Reading a minibinder's interface with a thioredoxin-like protein

The surface this binder covers combines loops, a short stretch of strand and helical segments of a thioredoxin-like fold domain-containing protein from Rhodobacterales. An 89-residue minibinder lies across it with its second and third helices. Every structure and every change in binding described here is computed, not measured.

The target sequence is MRILLKSLTFFTLALFLSSNFLNAADKFNLIYVEQQGCIYCEIWDEELSAIYPKTDEGNFAPLVRVDISEYEEKIEFVNPVVFTPTFILTKNLREIARIEGYIGDDLFWGMLEVVLKRETNFDEDLIKVNE

The starting binder is DDEVEEFLEEIEDMSLQDRMHMLIQKFQKLYIKVDEEQFDILDEGYEKMAEVIYQYRNGEISEEEVIEELKEILREAVEAIEEIDRRNQ

Co-folded model of the target and the binder:
Amino acid sequence: MRILLKSLTFFTLALFLSSNFLNAADKFNLIYVEQQGCIYCEIWDEELSAIYPKTDEGNFAPLVRVDISEYEEKIEFVNPVVFTPTFILTKNLREIARIEGYIGDDLFWGMLEVVLKRETNFDEDLIKVNE
Amino acid sequence: DDEVEEFLEEIEDMSLQDRMHMLIQKFQKLYIKVDEEQFDILDEGYEKMAEVIYQYRNGEISEEEVIEELKEILREAVEAIEEIDRRNQ
Repeated sequence: MRILLKSLTFFTLALFLSSNFLNAADKFNLIYVEQQGCIYCEIWDEELSAIYPKTDEGNFAPLVRVDISEYEEKIEFVNPVVFTPTFILTKNLREIARIEGYIGDDLFWGMLEVVLKRETNFDEDLIKVNE
Repeated sequence: DDEVEEFLEEIEDMSLQDRMHMLIQKFQKLYIKVDEEQFDILDEGYEKMAEVIYQYRNGEISEEEVIEELKEILREAVEAIEEIDRRNQ
């Protein structure tokens, strides 16, 4: 999925100038959709919640927690959330990928690497920082 | 094939919700195993899974139907990937 702001509007020349003015870096988040009593959520919290913000992935896409009962009012998703936990990767507040469910850290990190490499410049930004 | 059928036997005694959870997770694991060129094939299957689950949540299909459809989507995705791997030899 492209991150280019389509000139989604042939509104005006002013819109083009605004796009040029707003050459800020893209903002990514990992939206963690949870609910009370979710066993798989409790496992993720126990295993990874303290670790995630300390990783390169967590710094690139900071975690934002949302209860499944409230997600429809705060964030627009491409598809309904039908499992908890569900992790929604967003770019500039739009869903670009998701990981549904949690059964272990190896699969979680593997899937996160897949979606970050596929949908973002995560590896390229990491390389630039270390140069 | 044997790996997929063993997995399907392992989850048979689980609750409906746990079986759906395990099936979607097993499908997502395919993305880790394949080259980026094969992602479009998986994307098609994953969209079908989302639609089937949505139909179940809306009462359009039964518990038995959602599970059987998810199993078939997983089998088809695995078979498609294996066929492509055979061609690339």

All mutations are in the binder. Each mutant is compared with the parent sequence, meaning the best design up to that point.

True or false: mutating tyrosine 31 to histidine loosens binding? True, it is predicted to bind far less tightly. Tyr31, in the second helix, rests against the target's helical Met111, and the mutant yields no reliable model of the complex. A smaller, more polar ring probably covers the methionine less well.

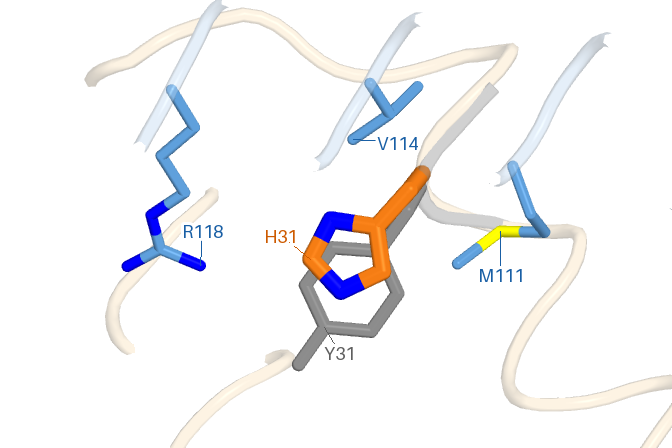
Tyrosine 31 to histidine, laid onto the parent's pose near target Met111, Val114 and Arg118, with the old side chain gray, the new one orange and target residues blue. Each close-up shows one of several predicted models, with close polar atoms joined by dashes; the text follows the consensus of the predictions, so the two can differ.

Should we expect glutamine 25 to leucine to leave binding intact, or change it? Change it, and much for the worse, the prediction says. From the second helix, Gln25 hydrogen-bonds to the target backbone at Glu100, Gly101 and Ile103, and also touches Tyr102 and Leu107. Leucine has no amide for those bonds, which may be why no convincing complex emerges.

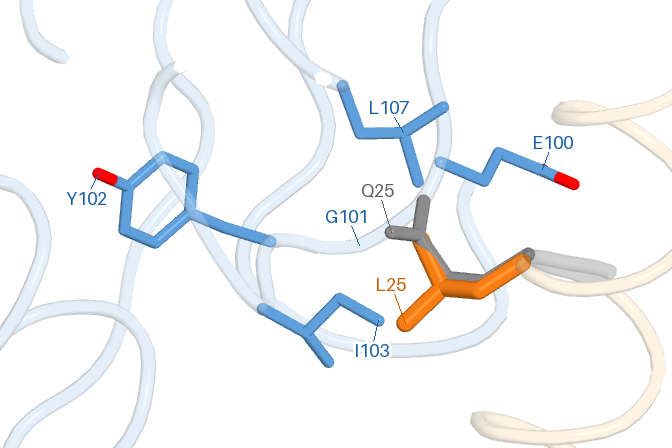
Glutamine 25 to leucine, with target residues Glu100 to Ile103 and Leu107.

Imagine changing glutamine 25 to alanine and aspartate 43 to glycine together: how would affinity compare? Predicted affinity is far lower, with no dependable binding position. The mutant gives up both Gln25's backbone bonds and the salt bridge from Asp43, in the third helix, to target Arg118. Either loss could be responsible.

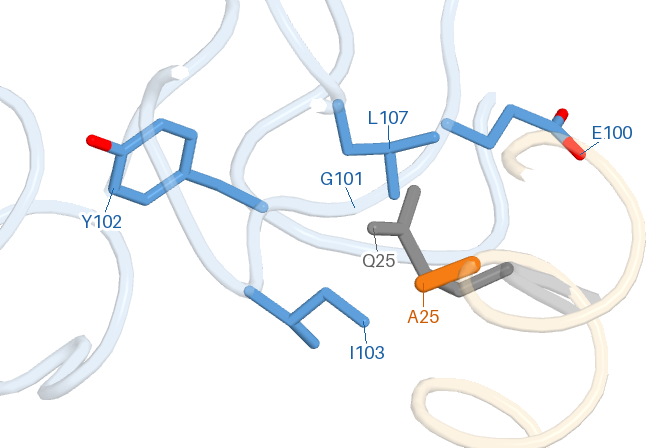
Glutamine 25 to alanine, with target residues Glu100 to Ile103 and Leu107.

Would glutamine 17 to tyrosine make binding weaker or stronger? Stronger, by prediction. Gln17, in the second helix, only grazes the target's loop residues Val82 and Phe83. Tyrosine lies against Phe83 and hydrogen-bonds to the Thr84 backbone, so a ring tipped with a hydroxyl seems to suit this loop. Elsewhere, binder Gln28 gains a bond to the target's Arg98 backbone, while binder Arg57 loses its bond to the Val82 backbone. This mutant becomes the parent sequence.

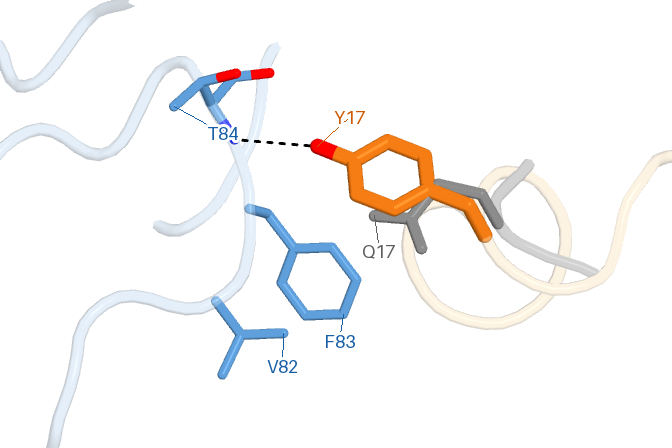
Glutamine 17 to tyrosine, with target Val82, Phe83 and Thr84.

Is aspartate 43 to serine a gain, a loss or neutral? A large predicted loss, with no trustworthy complex. Serine is short and uncharged, so it presumably cannot replace the salt bridge to target Arg118.

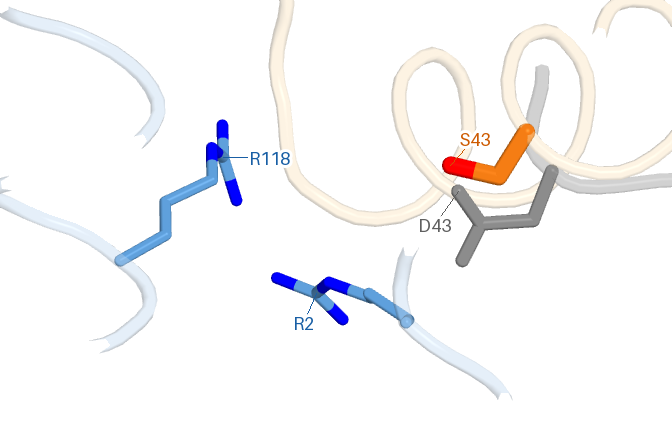
Aspartate 43 to serine, with target Arg2 and Arg118.

True or false: aspartate 18 to methionine loosens binding? True, and the predicted drop is large. Asp18, in the second helix, hydrogen-bonds to the target's helical Tyr40. Methionine is a poor partner for a hydroxyl, which may explain why this mutant cannot be placed reliably on the target.

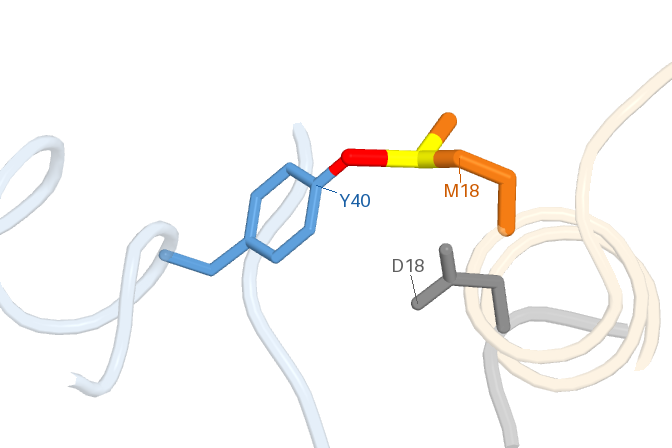
Aspartate 18 to methionine, with target Tyr40.

Should we expect aspartate 18 to asparagine to preserve binding, or change it? It is predicted to become much worse. Asparagine has nearly the same shape, yet it loses the hydrogen bond and hardly reaches target Tyr40. Both mutants at this position suggest that the charged carboxylate, a stronger acceptor, is what counts.

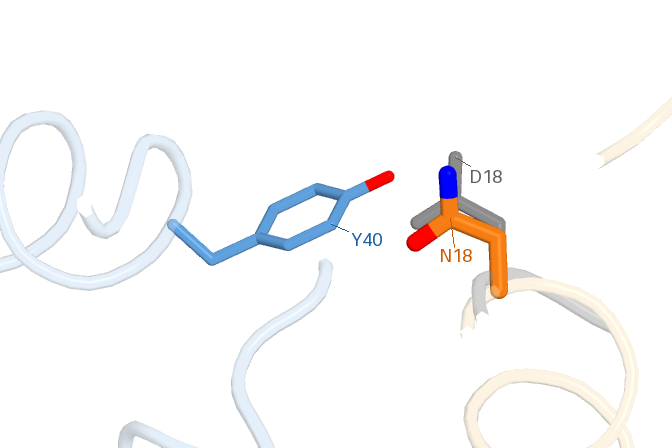
Aspartate 18 to asparagine, with target Tyr40.

Picture a mutant with glutamine 28 to isoleucine and tyrosine 46 to histidine: how would its affinity compare? It is modelled as lower. Ile28, in the second helix, touches target Glu100 and Met111 but gives up glutamine's bonds to the strand backbone at Arg98 and Glu100. His46, in the third helix, keeps tyrosine's hydrogen bond to Glu100. The missing backbone bonds are a plausible cause, but other contacts shift too and neither mutation is tested alone.

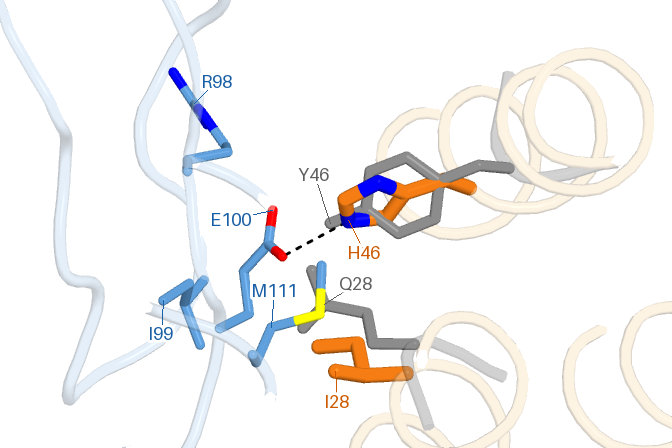
Glutamine 28 to isoleucine and tyrosine 46 to histidine, with target Arg98, Ile99, Glu100 and Met111.

Would isoleucine 32 to valine bind more weakly or more strongly? Far more weakly, the prediction suggests, with no credible complex. Ile32, in the second helix, fits against Leu107, Gly110 and Met111 of the target helix. Valine is one carbon smaller and may fill this patch less well in the present parent.

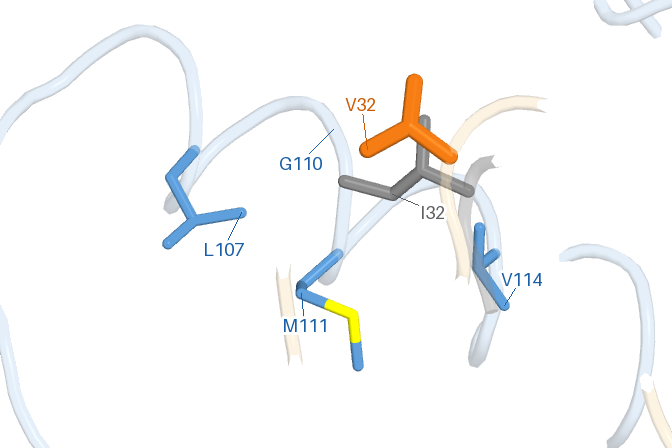
Isoleucine 32 to valine, with target Leu107, Gly110, Met111 and Val114.

Is glutamine 25 to leucine a gain, a loss or neutral now that the parent carries Tyr17? A predicted loss, though a milder one than before. Leucine touches target Gly101 and Ile103 but makes none of glutamine's backbone bonds. Binder Asp18 and His21 also lose their bonds to target Tyr40 and Tyr102, so the disturbance appears to spread along the helix.

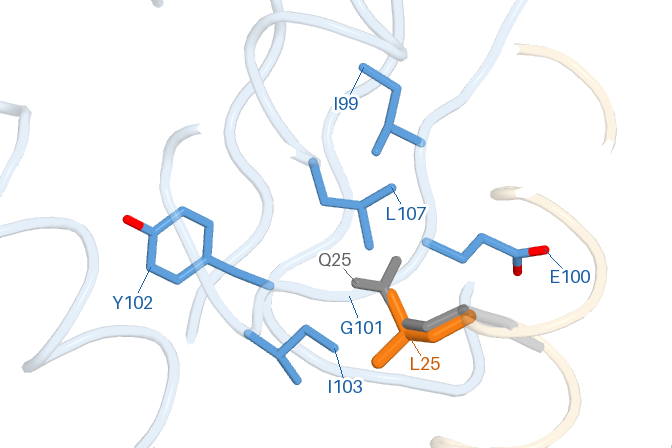
Glutamine 25 to leucine, with target residues Ile99 to Ile103 and Leu107.

True or false: phenylalanine 39 to leucine together with tyrosine 46 to phenylalanine loosens binding? True, predicted binding is far weaker. In the third helix, Leu39 still lies against target Arg118, as phenylalanine does. Phe46 touches target Arg98 and Glu100 but lacks the hydroxyl that bonds to Glu100. That could matter, although the paired mutations cannot be separated.

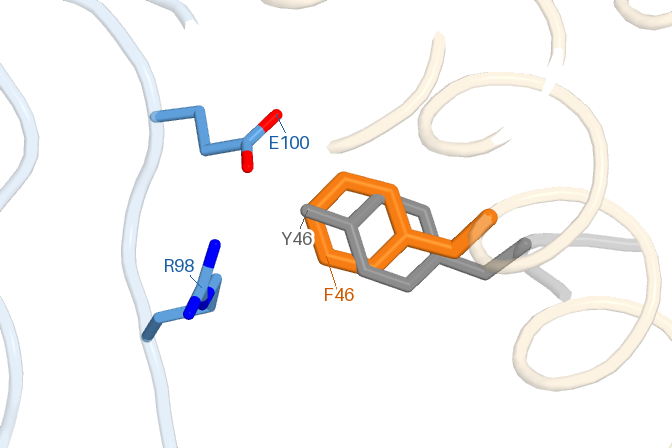
Tyrosine 46 to phenylalanine, with target Arg98 and Glu100.

Should we expect arginine 57 to glutamate to leave binding intact, or change it? Change it, for the better, according to the prediction. Both side chains sit against target Val82 from the third helix, and binder Gln28 loses its bond to the Arg98 backbone, so the contacts do not explain the gain. Glu57 joins Tyr17 in the parent sequence.

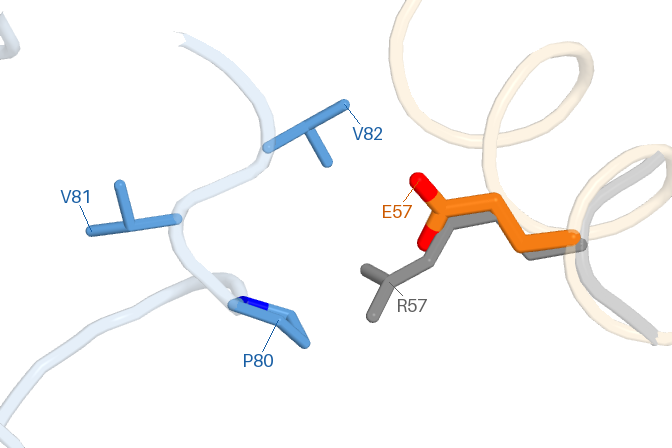
Arginine 57 to glutamate, with target Pro80, Val81 and Val82.

Imagine a binder differing from this parent only by glutamine 25 to histidine: how would its affinity compare? It is computed to be far lower, with no reliable complex. Histidine can form hydrogen bonds, but its rigid ring probably cannot meet the target backbone as glutamine's flexible amide does.

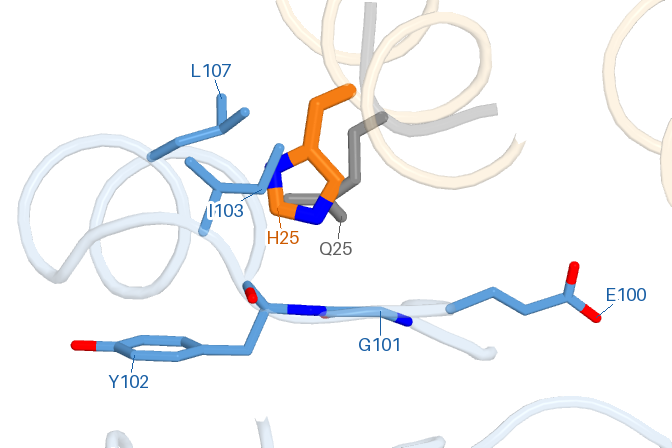
Glutamine 25 to histidine, with target residues Glu100 to Ile103 and Leu107.

Would aspartate 43 to glycine, on its own, weaken or strengthen binding? Weaken it greatly, by prediction, and the binding position is again uncertain. Like serine, glycine removes the charge facing target Arg118, and it may also loosen the binder's helix.

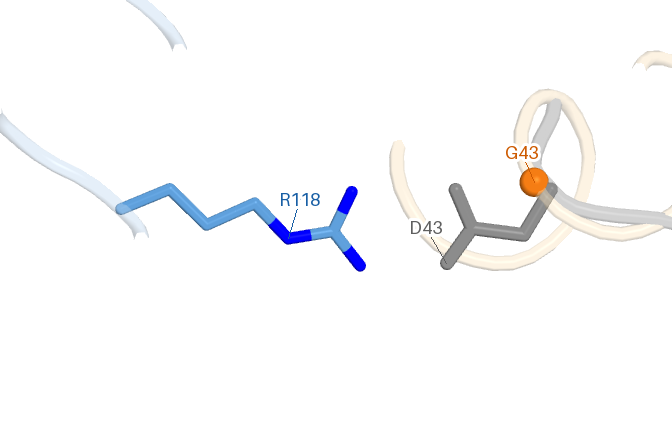
Aspartate 43 to glycine, laid onto the parent's pose, with target Arg118.

Is histidine 21 to tyrosine combined with isoleucine 32 to valine a gain, a loss or neutral? A predicted gain. Tyr21, in the second helix, keeps histidine's contacts with target Tyr40, Phe83 and Gly101 and its bond to the Tyr102 backbone, and adds packing against Tyr102 and Ile103. Val32 retains target Gly110 and Met111 but loses Leu107, and binder Gln25 keeps its backbone bond only at Glu100. The larger ring may offset these losses, but it is never tested alone, so the credit belongs to the pair. Both mutations enter the parent sequence.

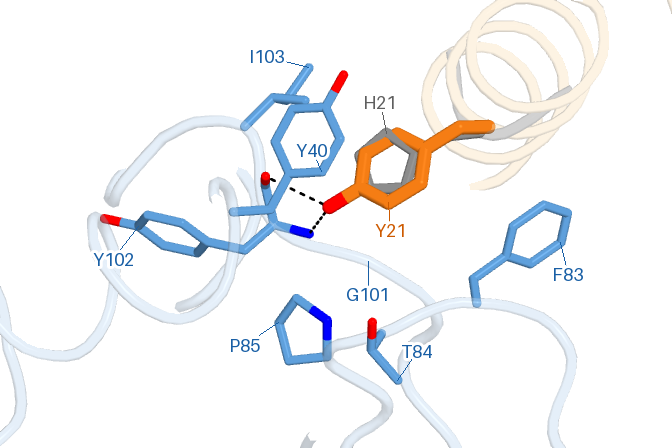
Histidine 21 to tyrosine, with target Tyr40, Phe83 to Pro85 and Gly101 to Ile103.

True or false: glutamine 25 to arginine together with glutamate 57 to leucine loosens binding? True, by a wide predicted margin. Arg25 still touches target Gly101 and Ile103 but loses the Glu100 backbone bond, and binder Val32 loses contact with the target helix. Leu57, like the glutamate in this parent, only brushes target Val82. Earlier mutants cast suspicion on position 25, without settling it.

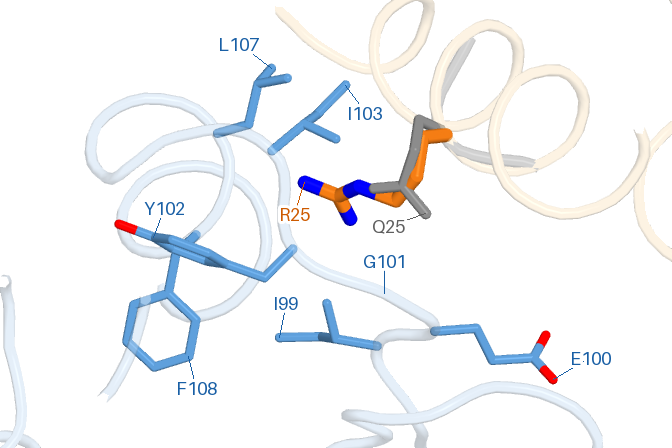
Glutamine 25 to arginine, with target residues Ile99 to Ile103, Leu107 and Phe108.

Should we expect tyrosine 21 to glutamate with isoleucine 53 to valine to preserve binding, or change it? The modelled change is much for the worse. Of all tyrosine's target contacts, Glu21 keeps only Phe83. Val53, in the third helix, holds target Val82 but loses Phe83, and binder Tyr17 loses its Thr84 bond. A charge probably suits these largely nonpolar surroundings poorly, though either mutation may contribute.

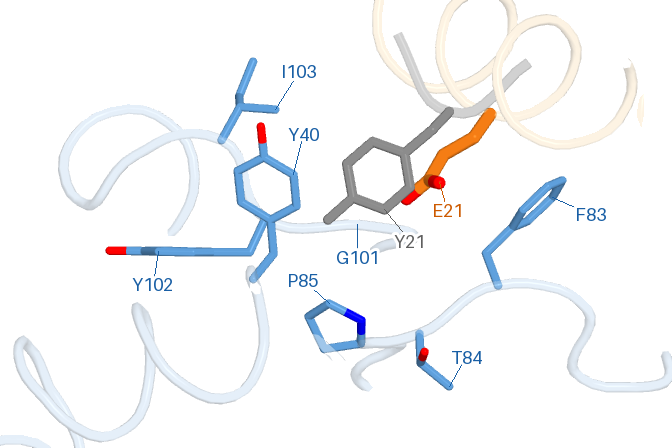
Tyrosine 21 to glutamate, with target Tyr40, Phe83 to Pro85 and Gly101 to Ile103.

Imagine changing only glutamate 36 to tyrosine: how would affinity compare? Predicted affinity is roughly unchanged. Glu36, in the third helix, forms a salt bridge with target Lys117, whereas tyrosine merely skims Arg118. This bridge seems dispensable, and the parent sequence stays as it is.

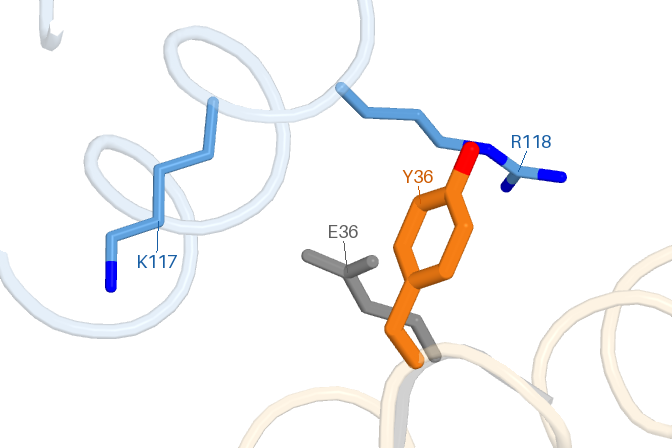
Glutamate 36 to tyrosine, with target Lys117 and Arg118.

The best design carries glutamine 17 to tyrosine, histidine 21 to tyrosine, isoleucine 32 to valine and arginine 57 to glutamate. It is predicted to bind far better than the starting binder, with a confidently modelled interface.

Its sequence is DDEVEEFLEEIEDMSLYDRMYMLIQKFQKLYVKVDEEQFDILDEGYEKMAEVIYQYENGEISEEEVIEELKEILREAVEAIEEIDRRNQ

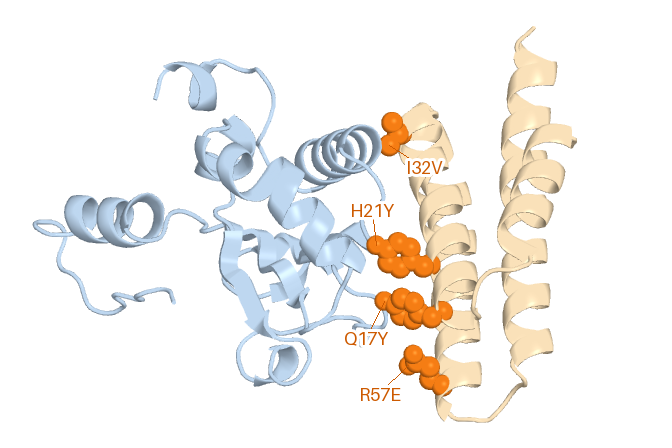
The final complex, with the target pale blue, the binder pale orange and side chains that differ from the start as orange spheres.

Against the target's loops, the predictions favor aromatic side chains that can also bond to backbone: binder Tyr17 at Phe83 and Thr84, and Tyr21, introduced alongside Val32, between Tyr40, Phe83 and Tyr102. Along the target's strand they favor Gln25 reaching the Glu100 backbone and, on evidence from double mutants only, polar partners for Glu100 at binder positions 28 and 46. Target Met111 is best covered by binder Tyr31 and a branched hydrophobic residue at 32, where valine fares well only in the company of Tyr21 and Glu57.

The predictions also favor binder Asp18 facing target Tyr40, Asp43 facing Arg118 and, for unclear reasons, glutamate over arginine at 57, while the salt bridge to Lys117 looks optional. They argue against neutralizing either aspartate, replacing Gln25 or trading Tyr31 for histidine.